User: Which surface of the VRR-NUC domain-containing protein from Nevevirus does this antibody Fv cover?

Target: MNEAKFQNTVLKPRIKDTFPGCIVMKNDPNIIQGIPDLTVLYQDKYALLEVKKSRTAPHQPNQDYYIEEVQNMGGYARFVYPENIEEVLADMNLWFNK

Starting Fv: VH: EVQLLESGGGLVQPGGSLRLSCAASGFIFHEYQMAWVRQAPGKGLEWVSRIGLSDKNIHYADSVKGRFTISRDNSKNTLYLQMNSLRAEDTAVYYCAGRDLQSGRVTSNARDRIFEHWGQGTLVTVSS VL: DIQMTQSPSSLSASVGDRVTITCRASQSISDYLAWYQQKPGKAPKLLIYKASTLQTGVPSRFSGSGSGTEFSLTISGLQPDDFATYYCQQGNSDLITFGQGTKVEIK

Backbone model:
């Protein structure tokens, strides 16, 4: 399954099911190169997700930078792929209810 | 099981150079922040250097800045520490340490700057 | 640099005792404090992070508390495996620092 198909047919529907009423924004890489693919707004918090087609898919340096920087700010940011989607959704649920 | 194995330690003269390696296995290396922590004989722990997922996230202790260079090769699952202009006070066991940025921990992330996994260390002795 | 001061430097205790080790930061570190255990000839082992969160696989007799500048590690019901040196570590700053260590010895 390619990255775009995973994002649009699996990940986004699962996010919306798991966090009813959330806002999912697709971030524009032409404005901020390497910005994580998705911002999820839910309750009074946010989560940034970089979508990968697989666990072993290579990371781009700018993607690594933004994931680390959001985490350094105390925010929630992760790489998400088919192999970890259940873990990430459970973890985001704990994050949003902190 | 996460494994970190240091190598490259030995006896070196003051002013000399040495390169340490840390071979990683049992985890996705490119998702880990990596670090070197040293311990002089009979002394406490001293952080040396840390490298994130990005080359913009490299930090050094003041005591080694300008003399030591941390680097990583994600294709070889290996962390490096190049040590130049070695001094007697650099004598220590050097530990490789790492932290998973993709762990399922809700309350932790890169911000807490912890060392979750450790190797068993390699001894560097700087002596004439 | 943020200085981390542990006390006591060493203590003697018996199996079953409750022991408390304190760690003081020279400035506020919020809750970005970790505790490590180290036995002679071995690598350190993470026990507690974010001041009070227990690392996976660490026995529940270990607990941590504190925030700001004052922190403690408590071992309730000391076991033979717990005789070791303990270090606190701050991660509030990019320049990471450890306490000087506290050695827990058999009485």
């Amino acid at each position: 399954m390619n990255e775009a198909k995973f994002q649009n047919t699996v990940l986004k529907p699962r996010i919306k099911d798991t966090f009813p009423g959330c806002i999912v924004m697709k971030n524009d890489p032409n404005i901020i190169q390497g910005i994580p693919d998705l911002t999820v707004l839910y309750q009074d918090k946010y989560a940034l997700l970089e979508v990968k087609k697989s666990r072993t898919a290579p990371h781009q340096p700018n993607q690594d930078y933004y994931i680390e920087e959001v985490q350094n700010m105390g925010g929630y940011a992760r790489f998400v792929y088919p192999e970890n989607i259940e873990e990430v959704l459970a973890d985001m649920n704990l994050w949003f209810n902190k | 099981e996460v494994q970190l194995l240091e190598s490259g330690g030995g006896l070196v003269q003051p002013g000399g150079s040495l390169r340490l390696s840390c071979a990683a296995s049992g985890f996705i290396f490119h998702e880990y922040q990596m670090a070197w922590v040293r311990q002089a004989p009979g002394k406490g722990l001293e952080w040396v250097s840390r490298i994130g997922l990005s080359d913009k996230n490299i930090h050094y202790a003041d005591s080694v800045k300008g003399r030591f260079t941390i680097s990583r090769d994600n294709s070889k699952n290996t962390l490096y520490l190049q040590m130049n202009s070695l001094r007697a006070e650099d004598t220590a066991v050097y530990y490789c340490a790492g932290r998973d940025l993709q762990s399922g921990r809700v309350t932790s992330n890169a911000r807490d700057r912890i060392f979750e996994h450790w190797g068993q260390g390699t001894l560097v002795t700087v002596s004439s | 640099d943020i200085q981390m001061t542990q006390s006591p430097s060493s203590l003697s205790a018996s199996v079953g005792d409750r022991v408390t080790i304190t760690c003081r930061a020279s400035q506020s570190i919020s809750d970005y404090l970790a505790w490590y255990q180290q036995k002679p000839g071995k690598a350190p082992k993470l026990l507690i992070y974010k001041a009070s969160t227990l690392q996976t696989g660490v026995p529940s007799r270990f607990s941590g508390s504190g925030s700001g500048t004052e922190f403690s590690l408590t071992i309730s019901g000391l076991q033979p495996d717990d005789f070791a040196t303990y270090y606190c570590q701050q991660g509030n700053s990019d320049l990471i620092t450890f306490g000087q260590g506290t050695k827990v010895e058999i009485k």

Reply: It covers the target's helical face from Asp64 to Asn72, the strand around Arg78, the loop containing Arg55 and His59, and a helical patch near Leu94. The main contacts come from the three VH CDRs rather than VL, with each chain numbered sequentially. All structures and outcomes here are model predictions, so experiments could show different effects on binding.

User: What happens with VH Ser54Asp plus Ala110Gly?

Reply: Ser54, in CDR-H2, rests against target Tyr65, while Ala110, in CDR-H3, touches target Gln71 and hydrogen-bonds to it through its backbone. The mutant ranks far worse, with no reliable binding pose. Aspartate may be repelled by target Asp64 and Glu68, or glycine may loosen the loop.

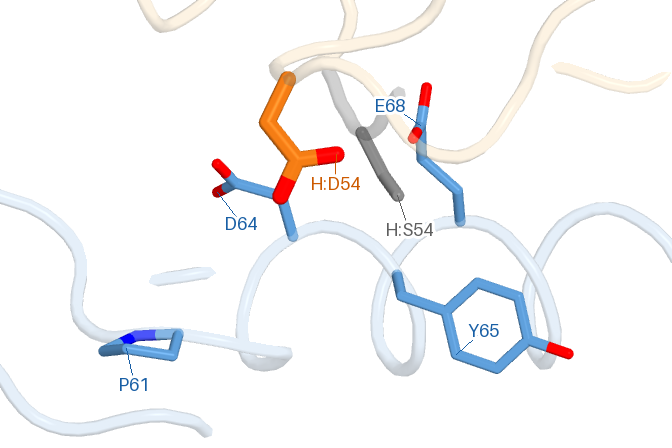
VH Ser54Asp near target Asp64, Tyr65 and Glu68, with the old side chain gray, the new one orange and target residues blue. The close-ups each come from a single predicted structure, whose polar contacts are dashed; the description keeps to bonds found in a majority of the models.

User: And VH His30Gln with Thr107Gln?

Reply: His30, in CDR-H1, packs against and hydrogen-bonds to target His59, while Thr107, in CDR-H3, only grazes target Lys98. This mutant ranks better and becomes the parent. Gln30 keeps both His59 interactions and adds a hydrogen bond to the target's Ala57 backbone, whereas Gln107 makes no lasting contact. The flexible amide's extra bond may explain the gain, but neither swap is tested alone.

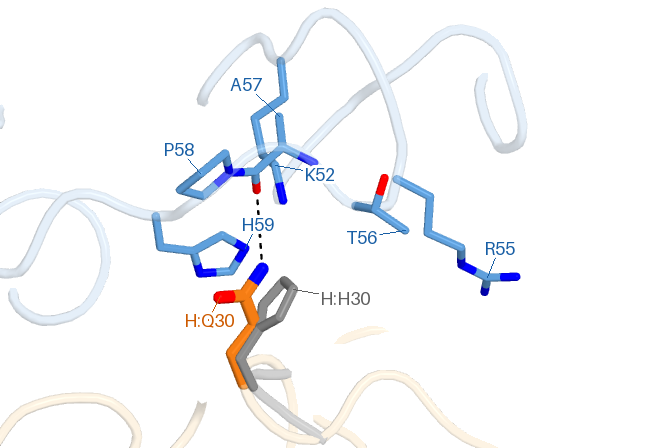
VH His30Gln beside target Ala57, Pro58 and His59.

User: What about VH Gln102Trp?

Reply: This CDR-H3 glutamine lies against target Arg78 and Phe79, hydrogen-bonding to both. The mutant is expected to be a weaker binder. Tryptophan contacts target Ile67, Tyr76, Ala77 and Arg78 and bonds to the Ala77 backbone, but the original bonds disappear. VH Leu101 also loses its contact with target Glu68 and its bond to Gln71, suggesting that the bulky ring displaces the loop.

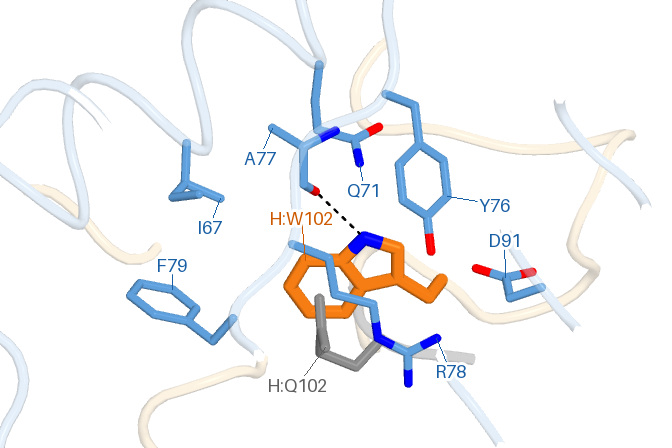
VH Gln102Trp near target Tyr76, Ala77, Arg78 and Phe79, with the old binder overlaid on the new pose.

User: How does VH Leu53Asp with Arg111Trp fare?

Reply: Leu53, in CDR-H2, packs against target Asp64 and Glu68, with a backbone bond to the latter. Arg111, in CDR-H3, leans on target Asn72. The pair ranks far worse than the parent, and its placement is uncertain. An acid between two acids is a plausible cause, although tryptophan's bulk could also matter.

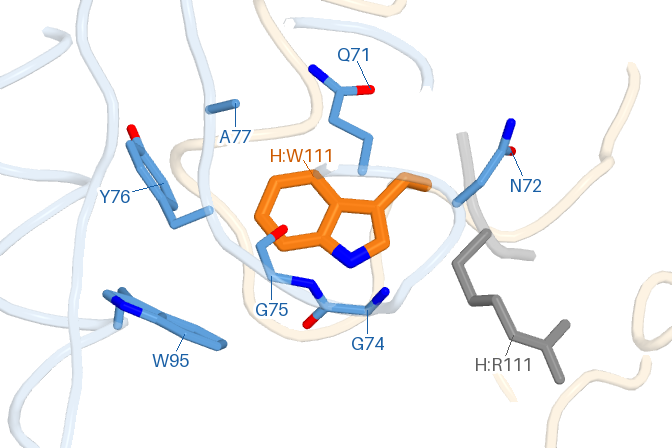
VH Arg111Trp near target Gln71, Asn72 and Gly74, with the mutant overlaid on the parent's pose.

User: What does VH Ser54Lys do?

Reply: It replaces the small side chain against target Tyr65, and the mutant ranks worse. Lysine loses that contact and merely brushes target Pro61. Despite the acids nearby, fit seems to matter more here than positive charge.

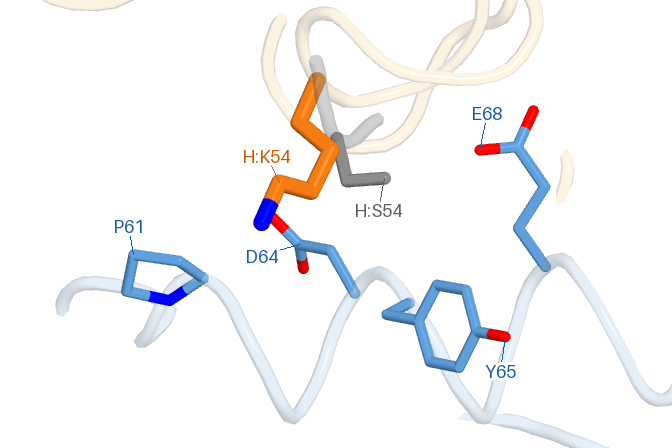
VH Ser54Lys near target Pro61, Asp64, Tyr65 and Glu68.

User: And VH Ile28Arg together with Arg111Phe?

Reply: Ile28, in CDR-H1, rests on target Arg55, and Arg111 on target Asn72. A far weaker binder is expected, and no dependable pose emerges. Arg28 could repel Arg55, or an aromatic ring may suit position 111 poorly. The pairing leaves this open.

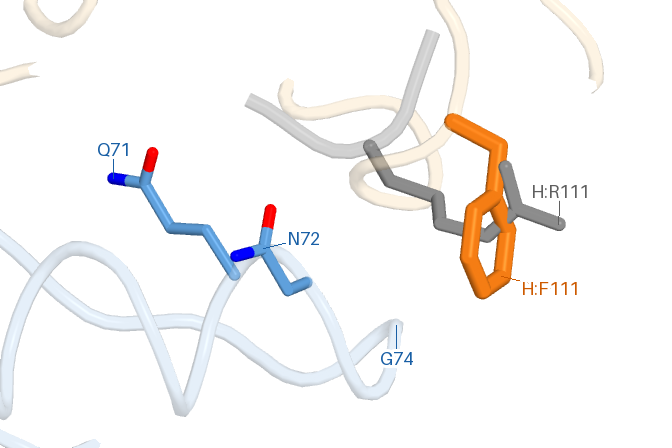
VH Arg111Phe near target Gln71, Asn72 and Gly74.

User: How about VH Ser54Asp with Gln102Ile?

Reply: Ser54 touches target Tyr65, and Gln102 bonds to target Arg78 and Phe79. This combination ranks far worse, without a trustworthy pose. Isoleucine cannot replace glutamine's side-chain hydrogen bond, and aspartate approaches an acidic surface, so either could contribute.

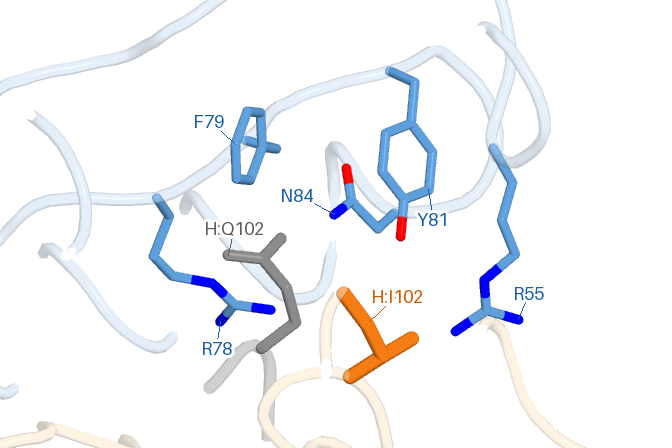
VH Gln102Ile near target Arg78, Phe79 and Tyr81, with the mutant overlaid on the parent's pose.

User: What comes of VH Gln33Arg plus Ser54Leu?

Reply: Gln33, in CDR-H1, hydrogen-bonds to target Glu68, and Ser54 sits against target Tyr65. The mutant is expected to be a far weaker binder, with no convincing placement. Arginine could in principle pair with Glu68, but both replacements are larger and may crowd the helix.

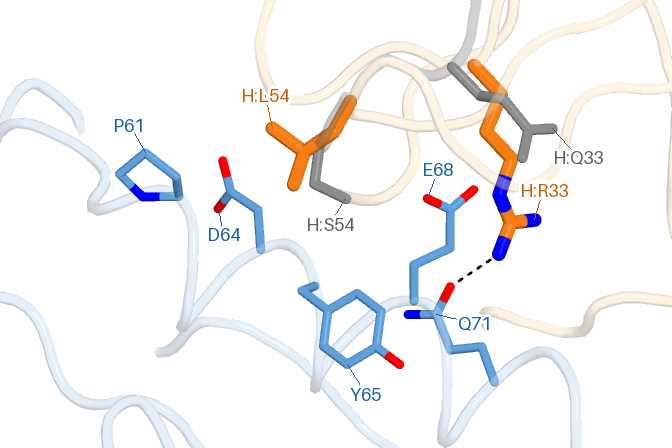
VH Gln33Arg and Ser54Leu near target Asp64, Tyr65, Glu68 and Gln71.

User: And VH Glu31Phe?

Reply: In the parent, this CDR-H1 glutamate hydrogen-bonds to target Tyr81. The swap ranks worse. Phenylalanine gives up that bond and settles against target His59, while VH Gln30 loses its own packing there. The ring may simply be competing with its neighbor.

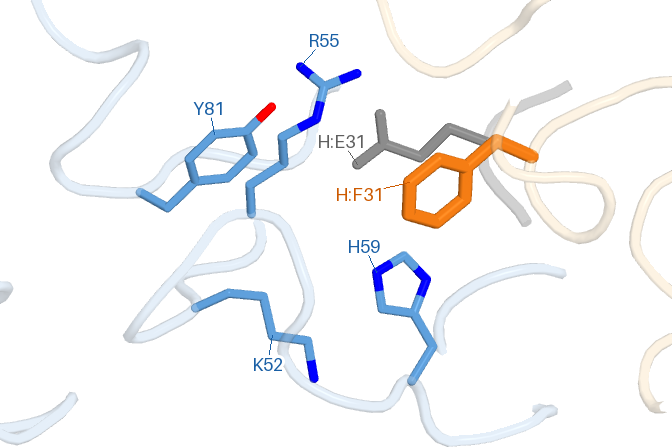
VH Glu31Phe near target His59 and Tyr81.

User: Does VH Ile28Leu matter?

Reply: Ile28 lies against target Arg55. The mutant ranks about the same, so the parent stays. Leucine makes the same contact, probably because either hydrocarbon shape can rest along the arginine side chain.

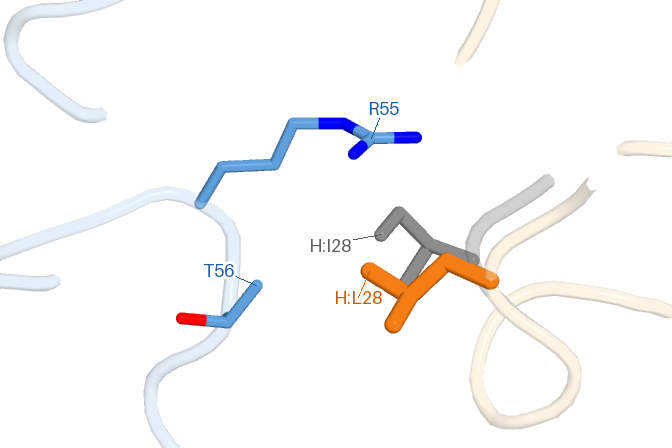
VH Ile28Leu beside target Arg55 and Thr56.

User: What about VH Val106Ala?

Reply: In the parent, this CDR-H3 valine touches target Trp95 and bonds through its backbone to target Asp91. The mutant is expected to be a stronger binder and takes over as parent. Alanine packs against target Asp91, Leu94 and Trp95, with backbone bonds to Asp91 and Lys98. VH Arg105 also gains a backbone bond to Asp91. The smaller side chain probably lets the loop sit closer.

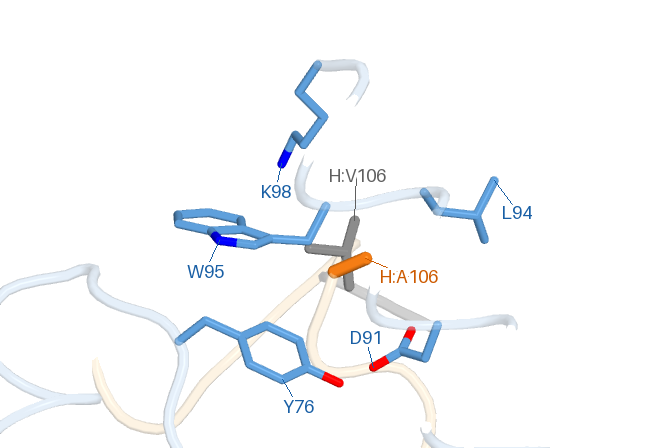
VH Val106Ala near target Asp91, Leu94, Trp95 and Lys98.

User: And VH Glu31Leu with Gly52Tyr?

Reply: Glu31 now rests on target His59, while Gly52, in CDR-H2, scarcely reaches target Glu68. Together the swaps rank far worse and leave the pose unresolved. Tyrosine may not fit where glycine sits, though leucine's share is unknown.

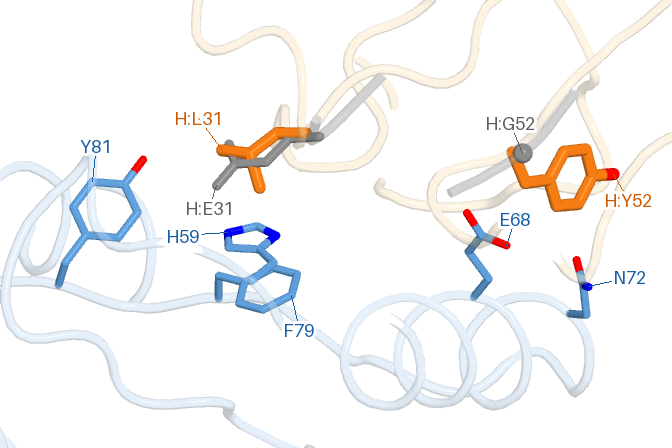
VH Glu31Leu and Gly52Tyr near target His59, Glu68, Phe79 and Tyr81.

User: What does VH Glu31His do?

Reply: It replaces the same glutamate against target His59. The ranking is essentially unchanged, and the parent is kept. Histidine packs against target Phe79 instead. VH Gln102 gains a bond to target Arg78 and VH Arg111 touches target Gly74, but VH Gln33 loses its bond to target Glu68. These changes may roughly cancel.

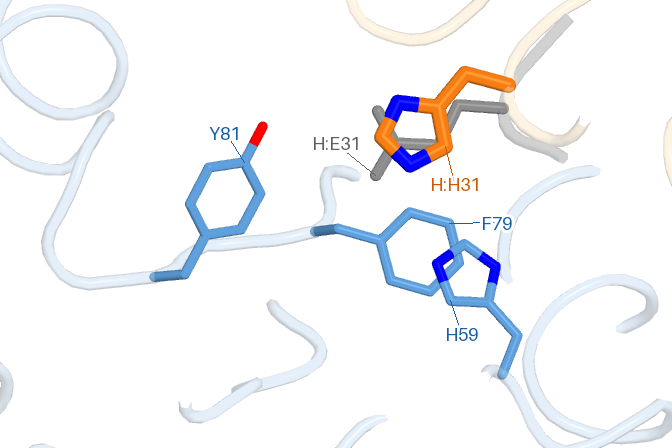
VH Glu31His near target His59, Phe79 and Tyr81.

User: How does VH Arg105Ile fare?

Reply: This CDR-H3 arginine lies against target Tyr76 and Arg78, with a backbone bond to target Asp91. The mutant ranks better, making it the new parent. Isoleucine keeps those contacts and adds target Gln71, while the VH Gly104 backbone bonds to target Glu87. VH Glu31 and Gln33 lose their contacts with target His59 and Glu68, respectively. Nonpolar packing without a positive charge beside Arg78 likely outweighs those losses.

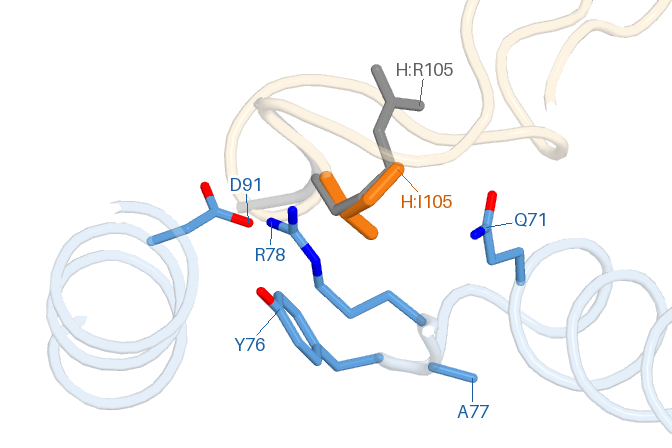
VH Arg105Ile near target Gln71, Tyr76, Arg78 and Asp91.

User: And VH Leu101Val?

Reply: Leu101, in CDR-H3, packs against target Glu68 and bonds through its backbone to target Gln71. A weaker binder is expected. Valine keeps the bond but loses the packing. The VH Glu31 and Gln33 contacts return, and VH Leu53 reaches target Phe79. However, VH Gln102 and Gly104 lose their backbone bonds to target Arg78 and Glu87, and VH Ile105 leaves Gln71. Leucine's length seems to help seat the whole loop.

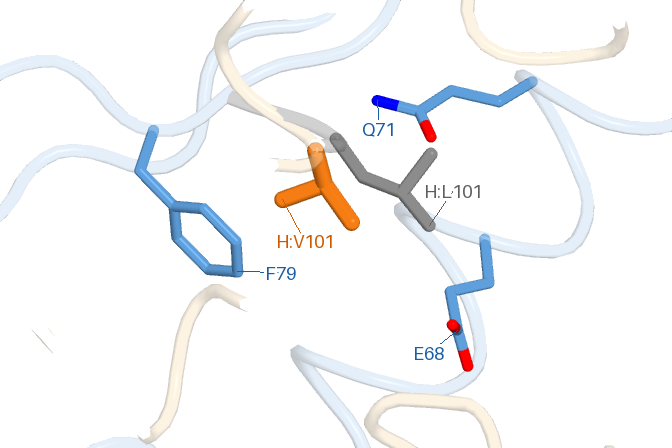
VH Leu101Val near target Glu68, Gln71 and Phe79.

User: Which design is best overall?

Reply: It carries VH His30Gln, Arg105Ile, Val106Ala and Thr107Gln. It ranks far better than the starting Fv, and its interface is predicted with confidence.

Final Fv: VH: EVQLLESGGGLVQPGGSLRLSCAASGFIFQEYQMAWVRQAPGKGLEWVSRIGLSDKNIHYADSVKGRFTISRDNSKNTLYLQMNSLRAEDTAVYYCAGRDLQSGIAQSNARDRIFEHWGQGTLVTVSS VL: DIQMTQSPSSLSASVGDRVTITCRASQSISDYLAWYQQKPGKAPKLLIYKASTLQTGVPSRFSGSGSGTEFSLTISGLQPDDFATYYCQQGNSDLITFGQGTKVEIK

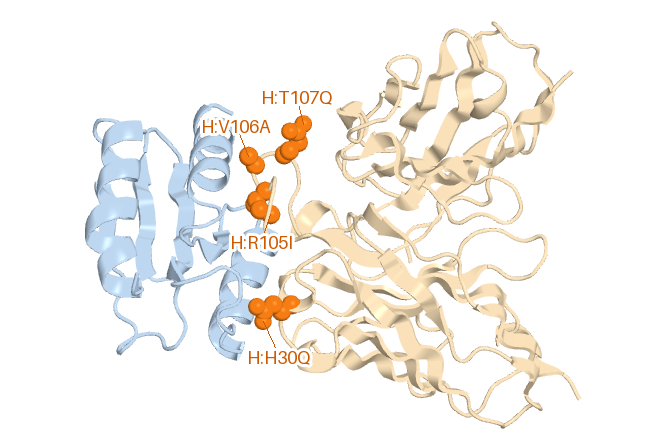
The final complex, with the target pale blue, the binder pale orange and side chains changed from the start as orange spheres.

User: So what does this target want from a binder?

Reply: The predictions favor a close-fitting CDR-H3 rich in backbone hydrogen bonds. That means VH Leu101 against target Glu68, polar VH Gln102 along target Arg78 and Phe79, nonpolar VH Ile105 against target Tyr76, and small VH Ala106 beside target Leu94 and Trp95. Elsewhere, they favor VH Leu53 and small Ser54 on the acidic helix, VH Gln30 bonding to target His59, and isoleucine or leucine at VH 28 against target Arg55.

They disfavor shortening VH Leu101, tryptophan at VH 102, lysine at VH 54 and phenylalanine at VH 31. Acids at VH 53 or 54, bulk at VH 33 or 52 and aromatics at VH 111 also look risky, although that evidence comes only from paired swaps.